# Designing a nanobody against a fungal TPR-like protein

The target is a TPR-like protein from the fungal family Gloeophyllaceae, possibly a single domain of it.

Target sequence: MSKAETGEAERIERERKTGLAAYKNKDFKAAIRHLEKARKVSPDDISILVALGGAYLHIKDYQKSVDACEKVVRLCEGRPEGNTPAAEALATLSHAYFKLGDAPRALKCYRRSLAKYHGDIFSKLDKSKLPSKS

The binder is a nanobody (VHH) of 114 residues, starting from this sequence: DVQLQESGGGLVQAGGSLRLSCAASGSISSFPLVGWWRQAPGKEREFVARIIFLEEITLADSVKGRFTISIDSAENTLALQMNRLKPEDTAVYYCFAQDFEEYWGQGTQVTVSS

Predicted complex (target, then binder):
Amino acid sequence: MSKAETGEAERIERERKTGLAAYKNKDFKAAIRHLEKARKVSPDDISILVALGGAYLHIKDYQKSVDACEKVVRLCEGRPEGNTPAAEALATLSHAYFKLGDAPRALKCYRRSLAKYHGDIFSKLDKSKLPSKS
Amino acid sequence: DVQLQESGGGLVQAGGSLRLSCAASGSISSFPLVGWWRQAPGKEREFVARIIFLEEITLADSVKGRFTISIDSAENTLALQMNRLKPEDTAVYYCFAQDFEEYWGQGTQVTVSS
Repeated sequence: MSKAETGEAERIERERKTGLAAYKNKDFKAAIRHLEKARKVSPDDISILVALGGAYLHIKDYQKSVDACEKVVRLCEGRPEGNTPAAEALATLSHAYFKLGDAPRALKCYRRSLAKYHGDIFSKLDKSKLPSKS
Repeated sequence: DVQLQESGGGLVQAGGSLRLSCAASGSISSFPLVGWWRQAPGKEREFVARIIFLEEITLADSVKGRFTISIDSAENTLALQMNRLKPEDTAVYYCFAQDFEEYWGQGTQVTVSS
């Protein structure tokens, strides 16, 4: 590995780490900036794509959220270790498709996510606190 | 921030009907999940009905065949039609909506006299 290739790999890993940390801290625009740079070199990195899908959803770029998450689902197909990231991507897809006006596809993605994962994204509603009486 | 407001509650004799409405400050159709919950005195809050992604309706077993949930796009309201009411349906009824955040109405009282 040349010295230039080692330096580039280190730079990309820094971009990936910075972007994932920004995503965790809910700085979605910063996450997108860093993760898109890392994605240019690692276009099939599932962690990058899942985080980009979530980040785009939060900034209401629903089509870019769909594009990233559909790629996660495709890359995870037929792989046992891919079930968790596929379920996460399908949950994000359900919201993104719904916001794009495709309610039938949103429901289909939601059902596919449940089939790969035991948690219902809405199951926590049972424990929500009620507001004070008016 | 989204605000939800219920209306249509009141006193009704057993066997009667009521229609609850929930108005939203934003578009009610924009929420992935909308629904109704209720709380009777001295009891825990219980699920009544929901619509997921404008497509899938789920009703609690205790109200199936008697209650209908719907969205009125023209009025921008979530509705709960309650037929063949029983005293055990007496409760405060809460409108609920969710996307990333959970939003609750302040509730409307339904009282069913025997």

The site on the target is mostly helical. It includes Leu57 and His58, a stretch from Ser94 to Arg111 that mixes aromatic and basic side chains, and a segment from Asp120 to Pro131 that ends in a loop. The nanobody meets it with its three variable loops (CDR1, CDR2 and CDR3) and part of its framework. Numbering is sequential along each chain and follows no antibody scheme.

All structures and outcomes here come from computational prediction, and none from an experiment. Each candidate makes one replacement in the parent sequence, meaning the best design so far.

## CDR3 and its neighbouring loops

The first candidate changes Phe100 to Asn in CDR3 and is predicted to diminish binding. The phenyl ring rests against target Leu57 and His58, whereas asparagine finds no lasting partner. A small polar amide is probably a poor cover for this patch, and the parent sequence keeps phenylalanine.

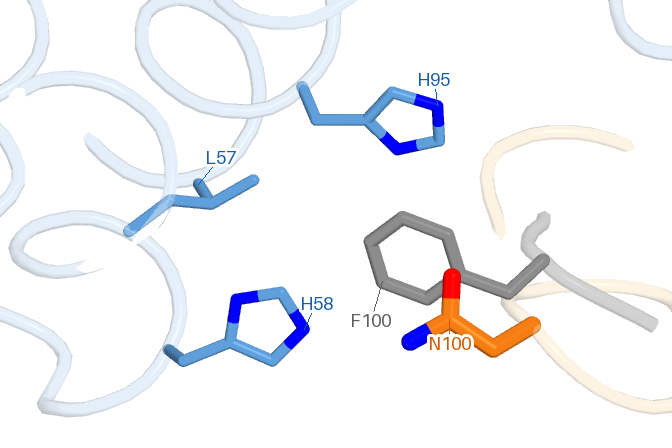
Phe100 to Asn, with the old side chain in gray, the new one in orange, and target Leu57, His58 and His95 in blue. The close-ups each come from a single predicted structure, whose polar contacts are dashed; the text goes by what most predictions agree on, which may be fewer bonds.

Changing Pro32 to Asp in CDR1 is predicted to be damaging. Proline lies against target Phe98; aspartate instead touches and hydrogen-bonds to target His95, while binder Glu55 loses target Leu107. The new bond apparently cannot repay the loss of nonpolar packing, or perhaps of proline's rigidity, so proline stays.

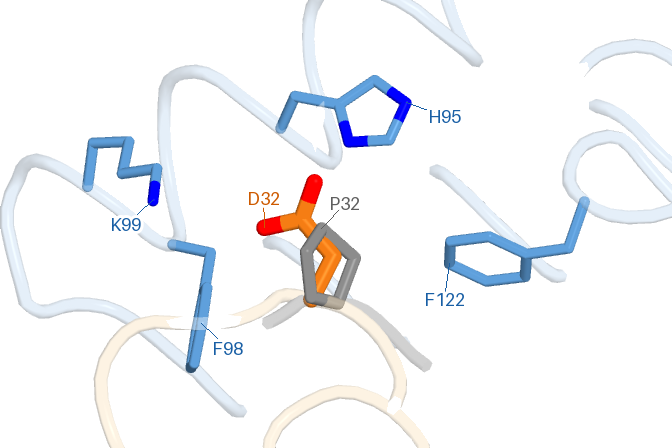
Pro32 to Asp, shown with target His95, Phe98, Lys99 and Phe122.

In CDR3, Glu102 to Tyr is predicted to be tolerated, with no clear gain. Glutamate contacts target Leu125, while tyrosine only grazes target Asp126. An aromatic ring likely adds little without a surface to lie on, and the replacement is not kept.

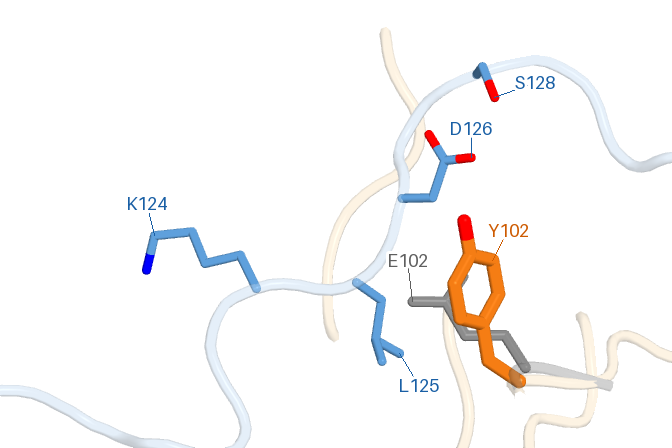
Glu102 to Tyr, shown with target Lys124, Leu125, Asp126 and Ser128.

Gln98 to Trp, also in CDR3, is predicted to boost binding. Tryptophan keeps glutamine's contacts with target Phe122 and Leu125 and reaches target His95, which binder Pro32 and Phe100 now touch too. The broad indole ring plausibly fills the space between these helical segments, outweighing CDR2's lost contacts from Ile52 to target Tyr110 and from Glu55 to target Ala103. Trp98 enters the parent sequence.

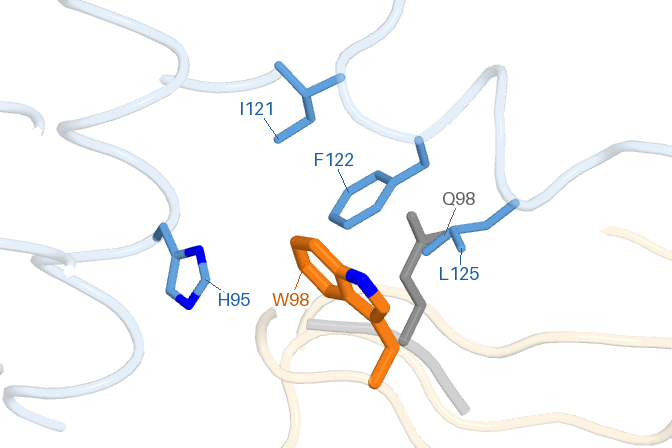
Gln98 to Trp, shown with target His95, Ile121, Phe122 and Leu125.

The CDR2 replacement Leu54 to Asn is predicted to be neutral. Either side chain sits against target Phe98, and binder Ile52 picks up target Leu107 and Tyr110. Position 54 seems not to need a strongly hydrophobic residue, but with nothing gained overall, leucine remains.

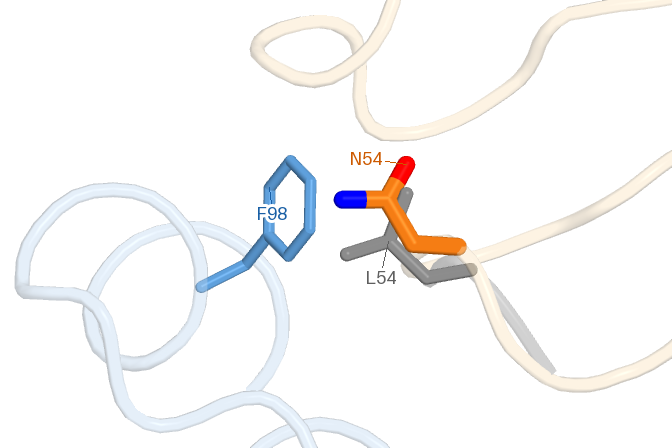
Leu54 to Asn, shown with target Phe98.

Back in CDR3, Trp98 to Met is predicted to diminish binding. Methionine holds target Phe122 but lets go of His95 and Leu125. Among several shifts nearby, binder Asp99 loses its hydrogen bond to target His95. A slim, flexible chain probably cannot span the same surface as the indole, so tryptophan is retained.

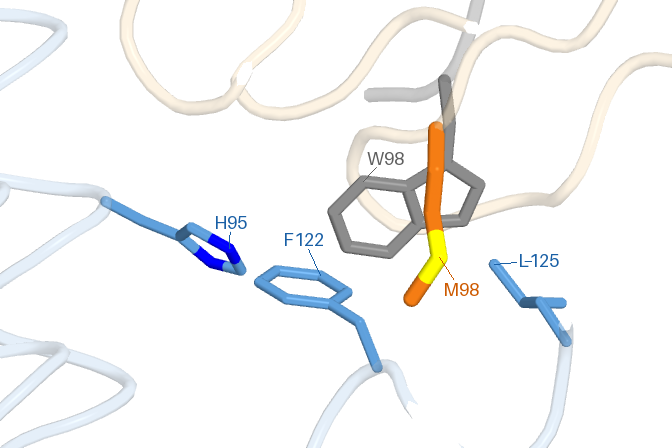
Trp98 to Met, shown with target His95, Phe122 and Leu125.

Phe100 to Leu is predicted to be advantageous and is carried forward. Leucine touches the same target residues as phenylalanine: Leu57, His58 and His95. Elsewhere, binder Asp99 gains packing against target Lys99, and framework Trp104 meets target Ser128 and hydrogen-bonds to the backbone of target Lys129. Taken with the asparagine result, this suggests that position 100 needs a nonpolar side chain, and that a compact one lets its neighbours settle better.

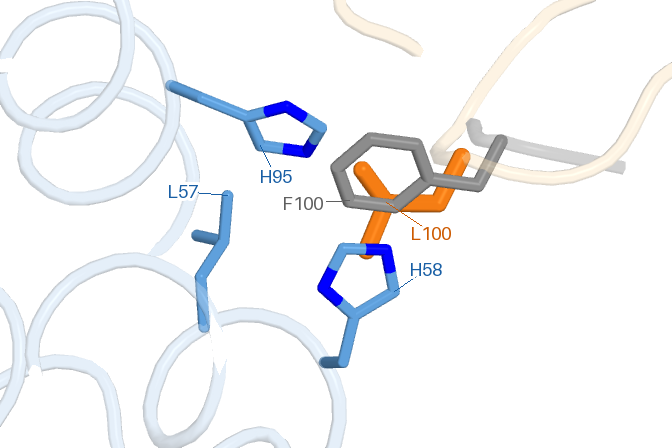
Phe100 to Leu, shown with target Leu57, His58 and His95.

## The aromatic and basic residues of the target helices

In CDR2, Ile52 to Leu is predicted to leave binding about the same. The side chain keeps target Tyr110 but trades Phe122 for Leu125 as the nanobody shifts its position. New contacts, such as binder Trp98 with target Lys124, appear to offset losses, such as framework Trp37 with target Leu125 and Asp126. The parent sequence is unchanged.

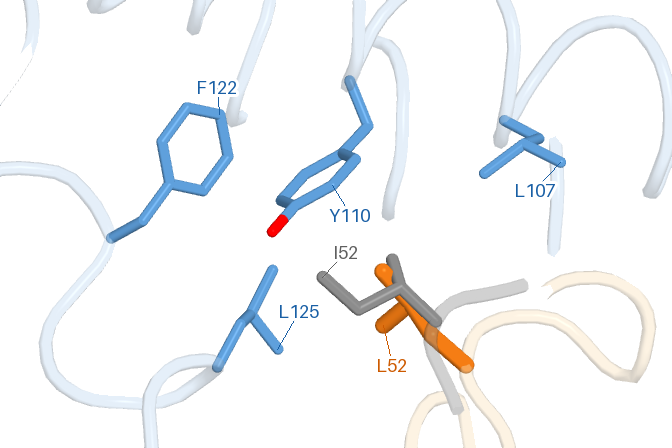
Ile52 to Leu, shown with target Leu107, Tyr110, Phe122 and Leu125.

Changing Asp99 to His in CDR3 is predicted to be severely damaging. Aspartate hydrogen-bonds to target His95 and lies against target Lys99, forming a salt bridge, a close pairing of opposite charges. With histidine, the nanobody cannot be placed reliably on the target, so there are no new contacts to read. The carboxylate may be an anchor that a bulkier, mostly neutral ring cannot replace, and it stays.

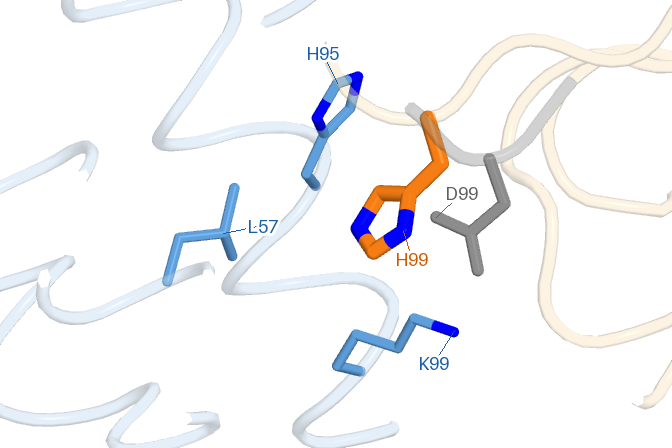
Asp99 to His, shown with target Leu57, His95 and Lys99.

Ser30 to Thr in CDR1 is predicted to be tolerated, without benefit. Both residues hydrogen-bond to target Lys99 through their backbone, which may be why an added methyl group matters little. Some framework contacts with target Ser128 and Leu130 drop away, and serine is kept.

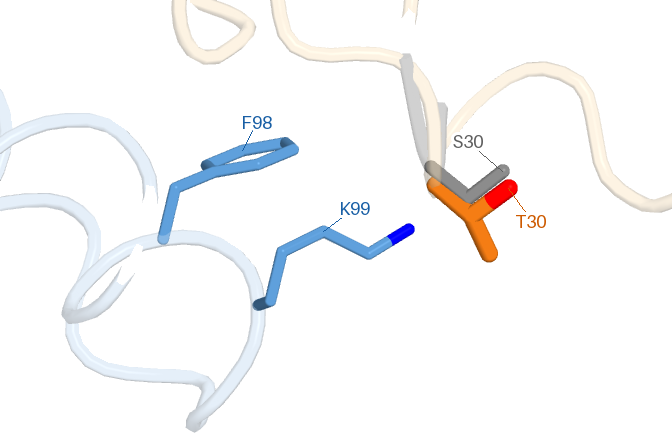
Ser30 to Thr, shown with target Phe98 and Lys99.

The next candidate, Glu56 to Ile in CDR2, is predicted to boost binding. It gives up a salt bridge with target Arg111 to nestle against target Leu107 and Tyr110. Charged groups pay a price for shedding water, so covering this hydrophobic patch may be worth more than the ion pair. Ile56 joins Trp98 and Leu100 in the parent sequence.

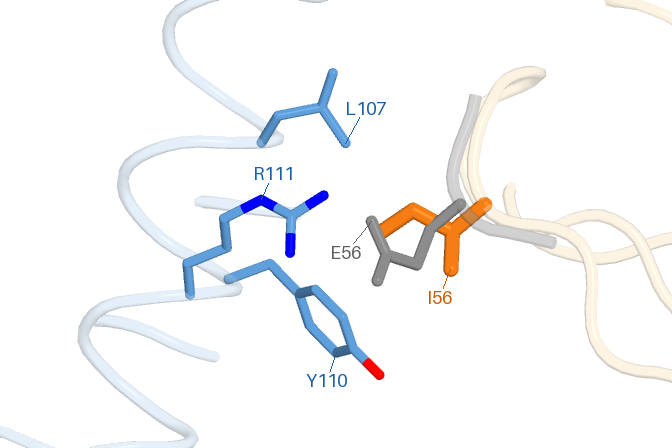
Glu56 to Ile, shown with target Leu107, Tyr110 and Arg111.

## The nonpolar contacts of CDR2 and CDR3

Reverting Leu100 to Phe is predicted to diminish binding. Target Leu57, His58 and His95 remain in contact, so the local partners do not explain the difference. Farther off, some contacts form, but framework Trp37 and Arg45 lose hydrogen bonds to the backbone of target Asp126 and Ser128, respectively. The larger ring may alter how the whole nanobody sits, and leucine stays.

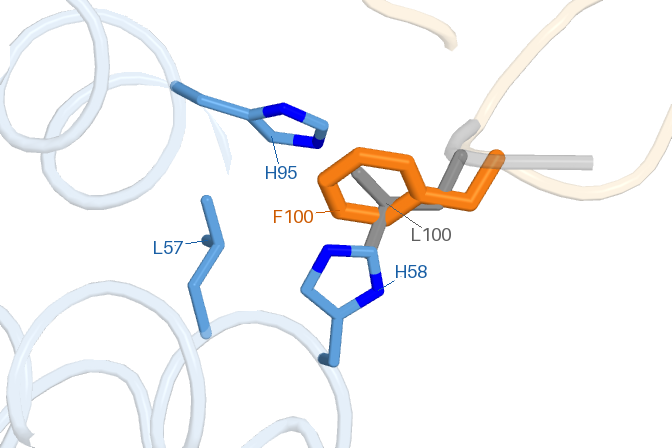
Leu100 to Phe, shown with target Leu57, His58 and His95.

Ile56 to Pro is predicted to be damaging and is set aside. Proline still touches target Leu107 but no longer Tyr110, and binder Asp99 loses its packing against target Lys99. Although nonpolar, proline has a shorter reach and restricts the backbone, and either property could account for the loss.

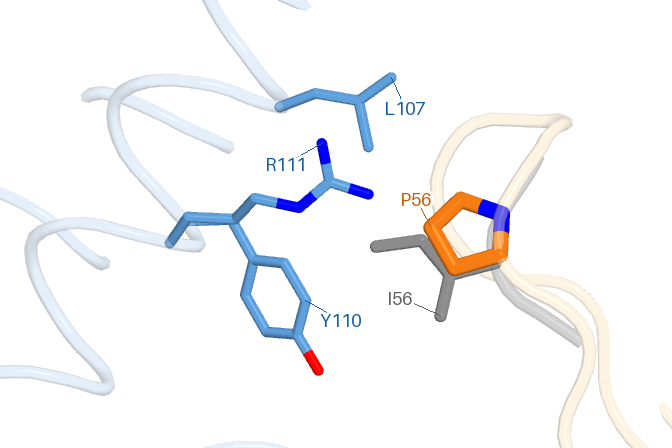
Ile56 to Pro, shown with target Leu107, Tyr110 and Arg111.

Changing Trp98 to Val is predicted to diminish binding sharply. Valine retains target Leu125 while losing His95 and Phe122, and framework hydrogen bonds to target Asp126 and Ser128 disappear. Glutamine, methionine and valine all miss His95 and all fare worse than tryptophan, which suggests that size and reach matter here beyond hydrophobicity. The parent sequence keeps Trp98.

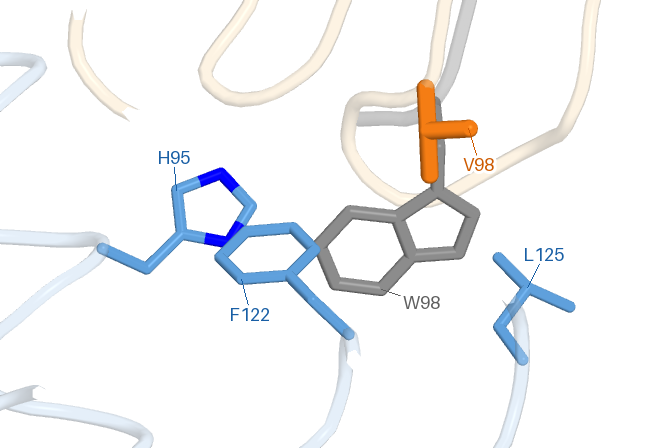
Trp98 to Val, shown with target His95, Phe122 and Leu125.

## Around target Lys99 and Phe122

The CDR3 charge reversal Asp99 to Lys is predicted to be highly damaging and is discarded. No dependable arrangement of the complex emerges. A likely reason is that the replacement removes the partner of target His95 and Lys99 while bringing a positive charge toward that target lysine.

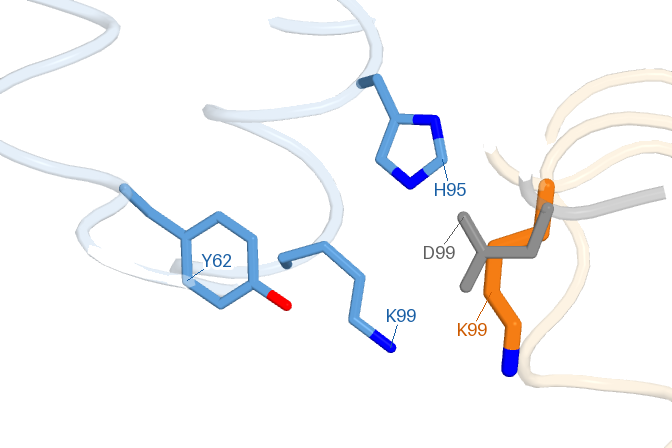
Binder Asp99 to Lys, shown with target Tyr62, His95 and Lys99.

Asp99 to Glu is predicted to diminish binding, though less drastically. Glutamate preserves the packing and salt bridge with target Lys99 but misses the hydrogen bond to target His95. Binder Leu100 also loses target Leu57, and binder Arg50 loses its salt bridge with target Asp120. The extra methylene seems to disturb the geometry even though the charge is conserved, so aspartate remains.

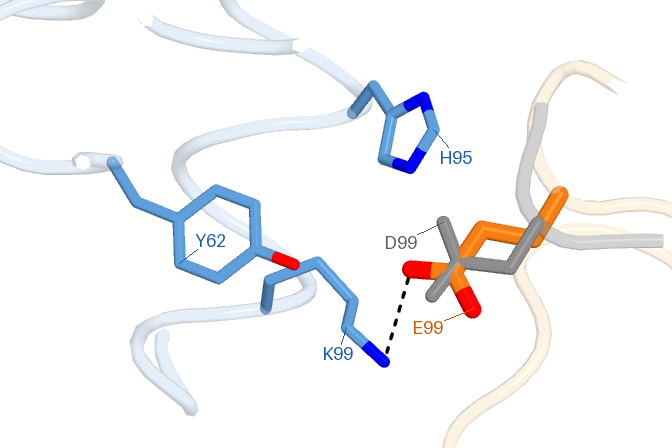
Asp99 to Glu, shown with target Tyr62, His95 and Lys99.

In CDR2, Ile52 to Ser is predicted to be strongly damaging and is not adopted. Both residues touch target Phe122, and framework Arg45 loses its hold on target Ser128, which hardly explains so large an effect. Since leucine is tolerated, the position may need nonpolar bulk beside the target's aromatic rings.

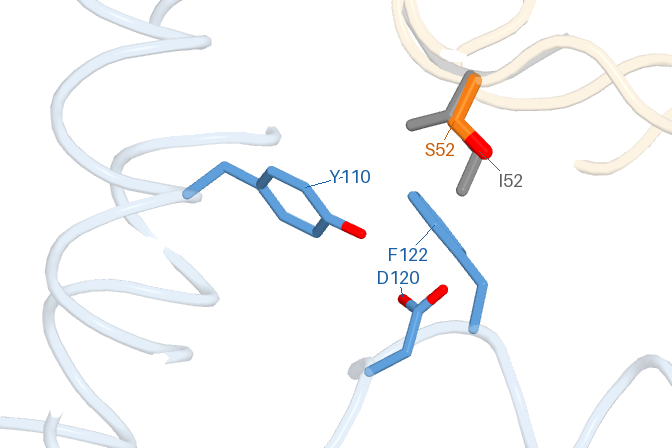
Ile52 to Ser, shown with target Tyr110, Asp120 and Phe122.

Asp99 to Pro is predicted to diminish binding greatly, leaving no trustworthy model of the bound nanobody. Proline lacks the carboxylate that engages target His95 and Lys99, and it may also distort CDR3 between Trp98 and Leu100. The parent sequence stands.

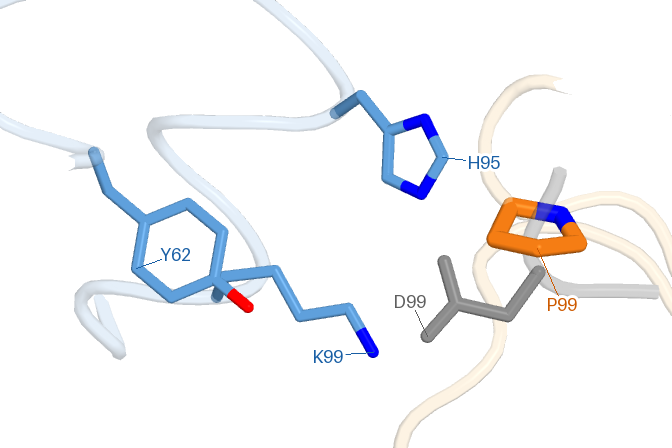
Asp99 to Pro, shown with target Tyr62, His95 and Lys99.

## The whole interface

The best design combines Gln98 to Trp, Phe100 to Leu and Glu56 to Ile. It is predicted to bind far better than the starting nanobody, and its interface is modelled with confidence.

Final sequence: DVQLQESGGGLVQAGGSLRLSCAASGSISSFPLVGWWRQAPGKEREFVARIIFLEIITLADSVKGRFTISIDSAENTLALQMNRLKPEDTAVYYCFAWDLEEYWGQGTQVTVSS

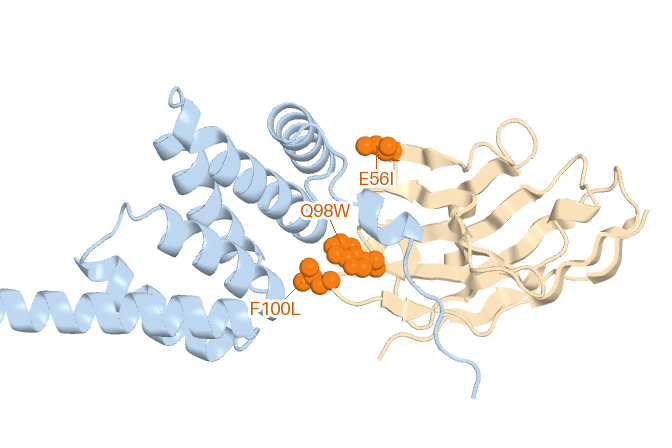
The final complex, with the target in pale blue, the binder in pale orange, and binder Ile56, Trp98 and Leu100 as orange spheres.

The predictions favor a CDR3 that sets a short acidic residue between two hydrophobic ones. Binder position 98 does best with a large aromatic side chain spanning target His95, Phe122 and Leu125. Position 99 calls for aspartate, whose charge and length appear suited to target Lys99 and His95. Position 100 prefers leucine against target Leu57 and His58.

In CDR2, they favor aliphatic bulk at position 52, beside target Phe122, and at 56, over target Leu107 and Tyr110. In CDR1, proline is preferred to aspartate at 32. Binder Phe53 and the framework residues along target Asp126 to Pro131 also form much of the modelled interface, though no candidate tests them. Positions 30, 54 and 102 each accept the one alternative tried.

The changes to avoid, on these predictions, are shrinking binder position 98, removing or lengthening the acid at 99, placing small polar residues at 52 or 100, and introducing proline at 56 or 99.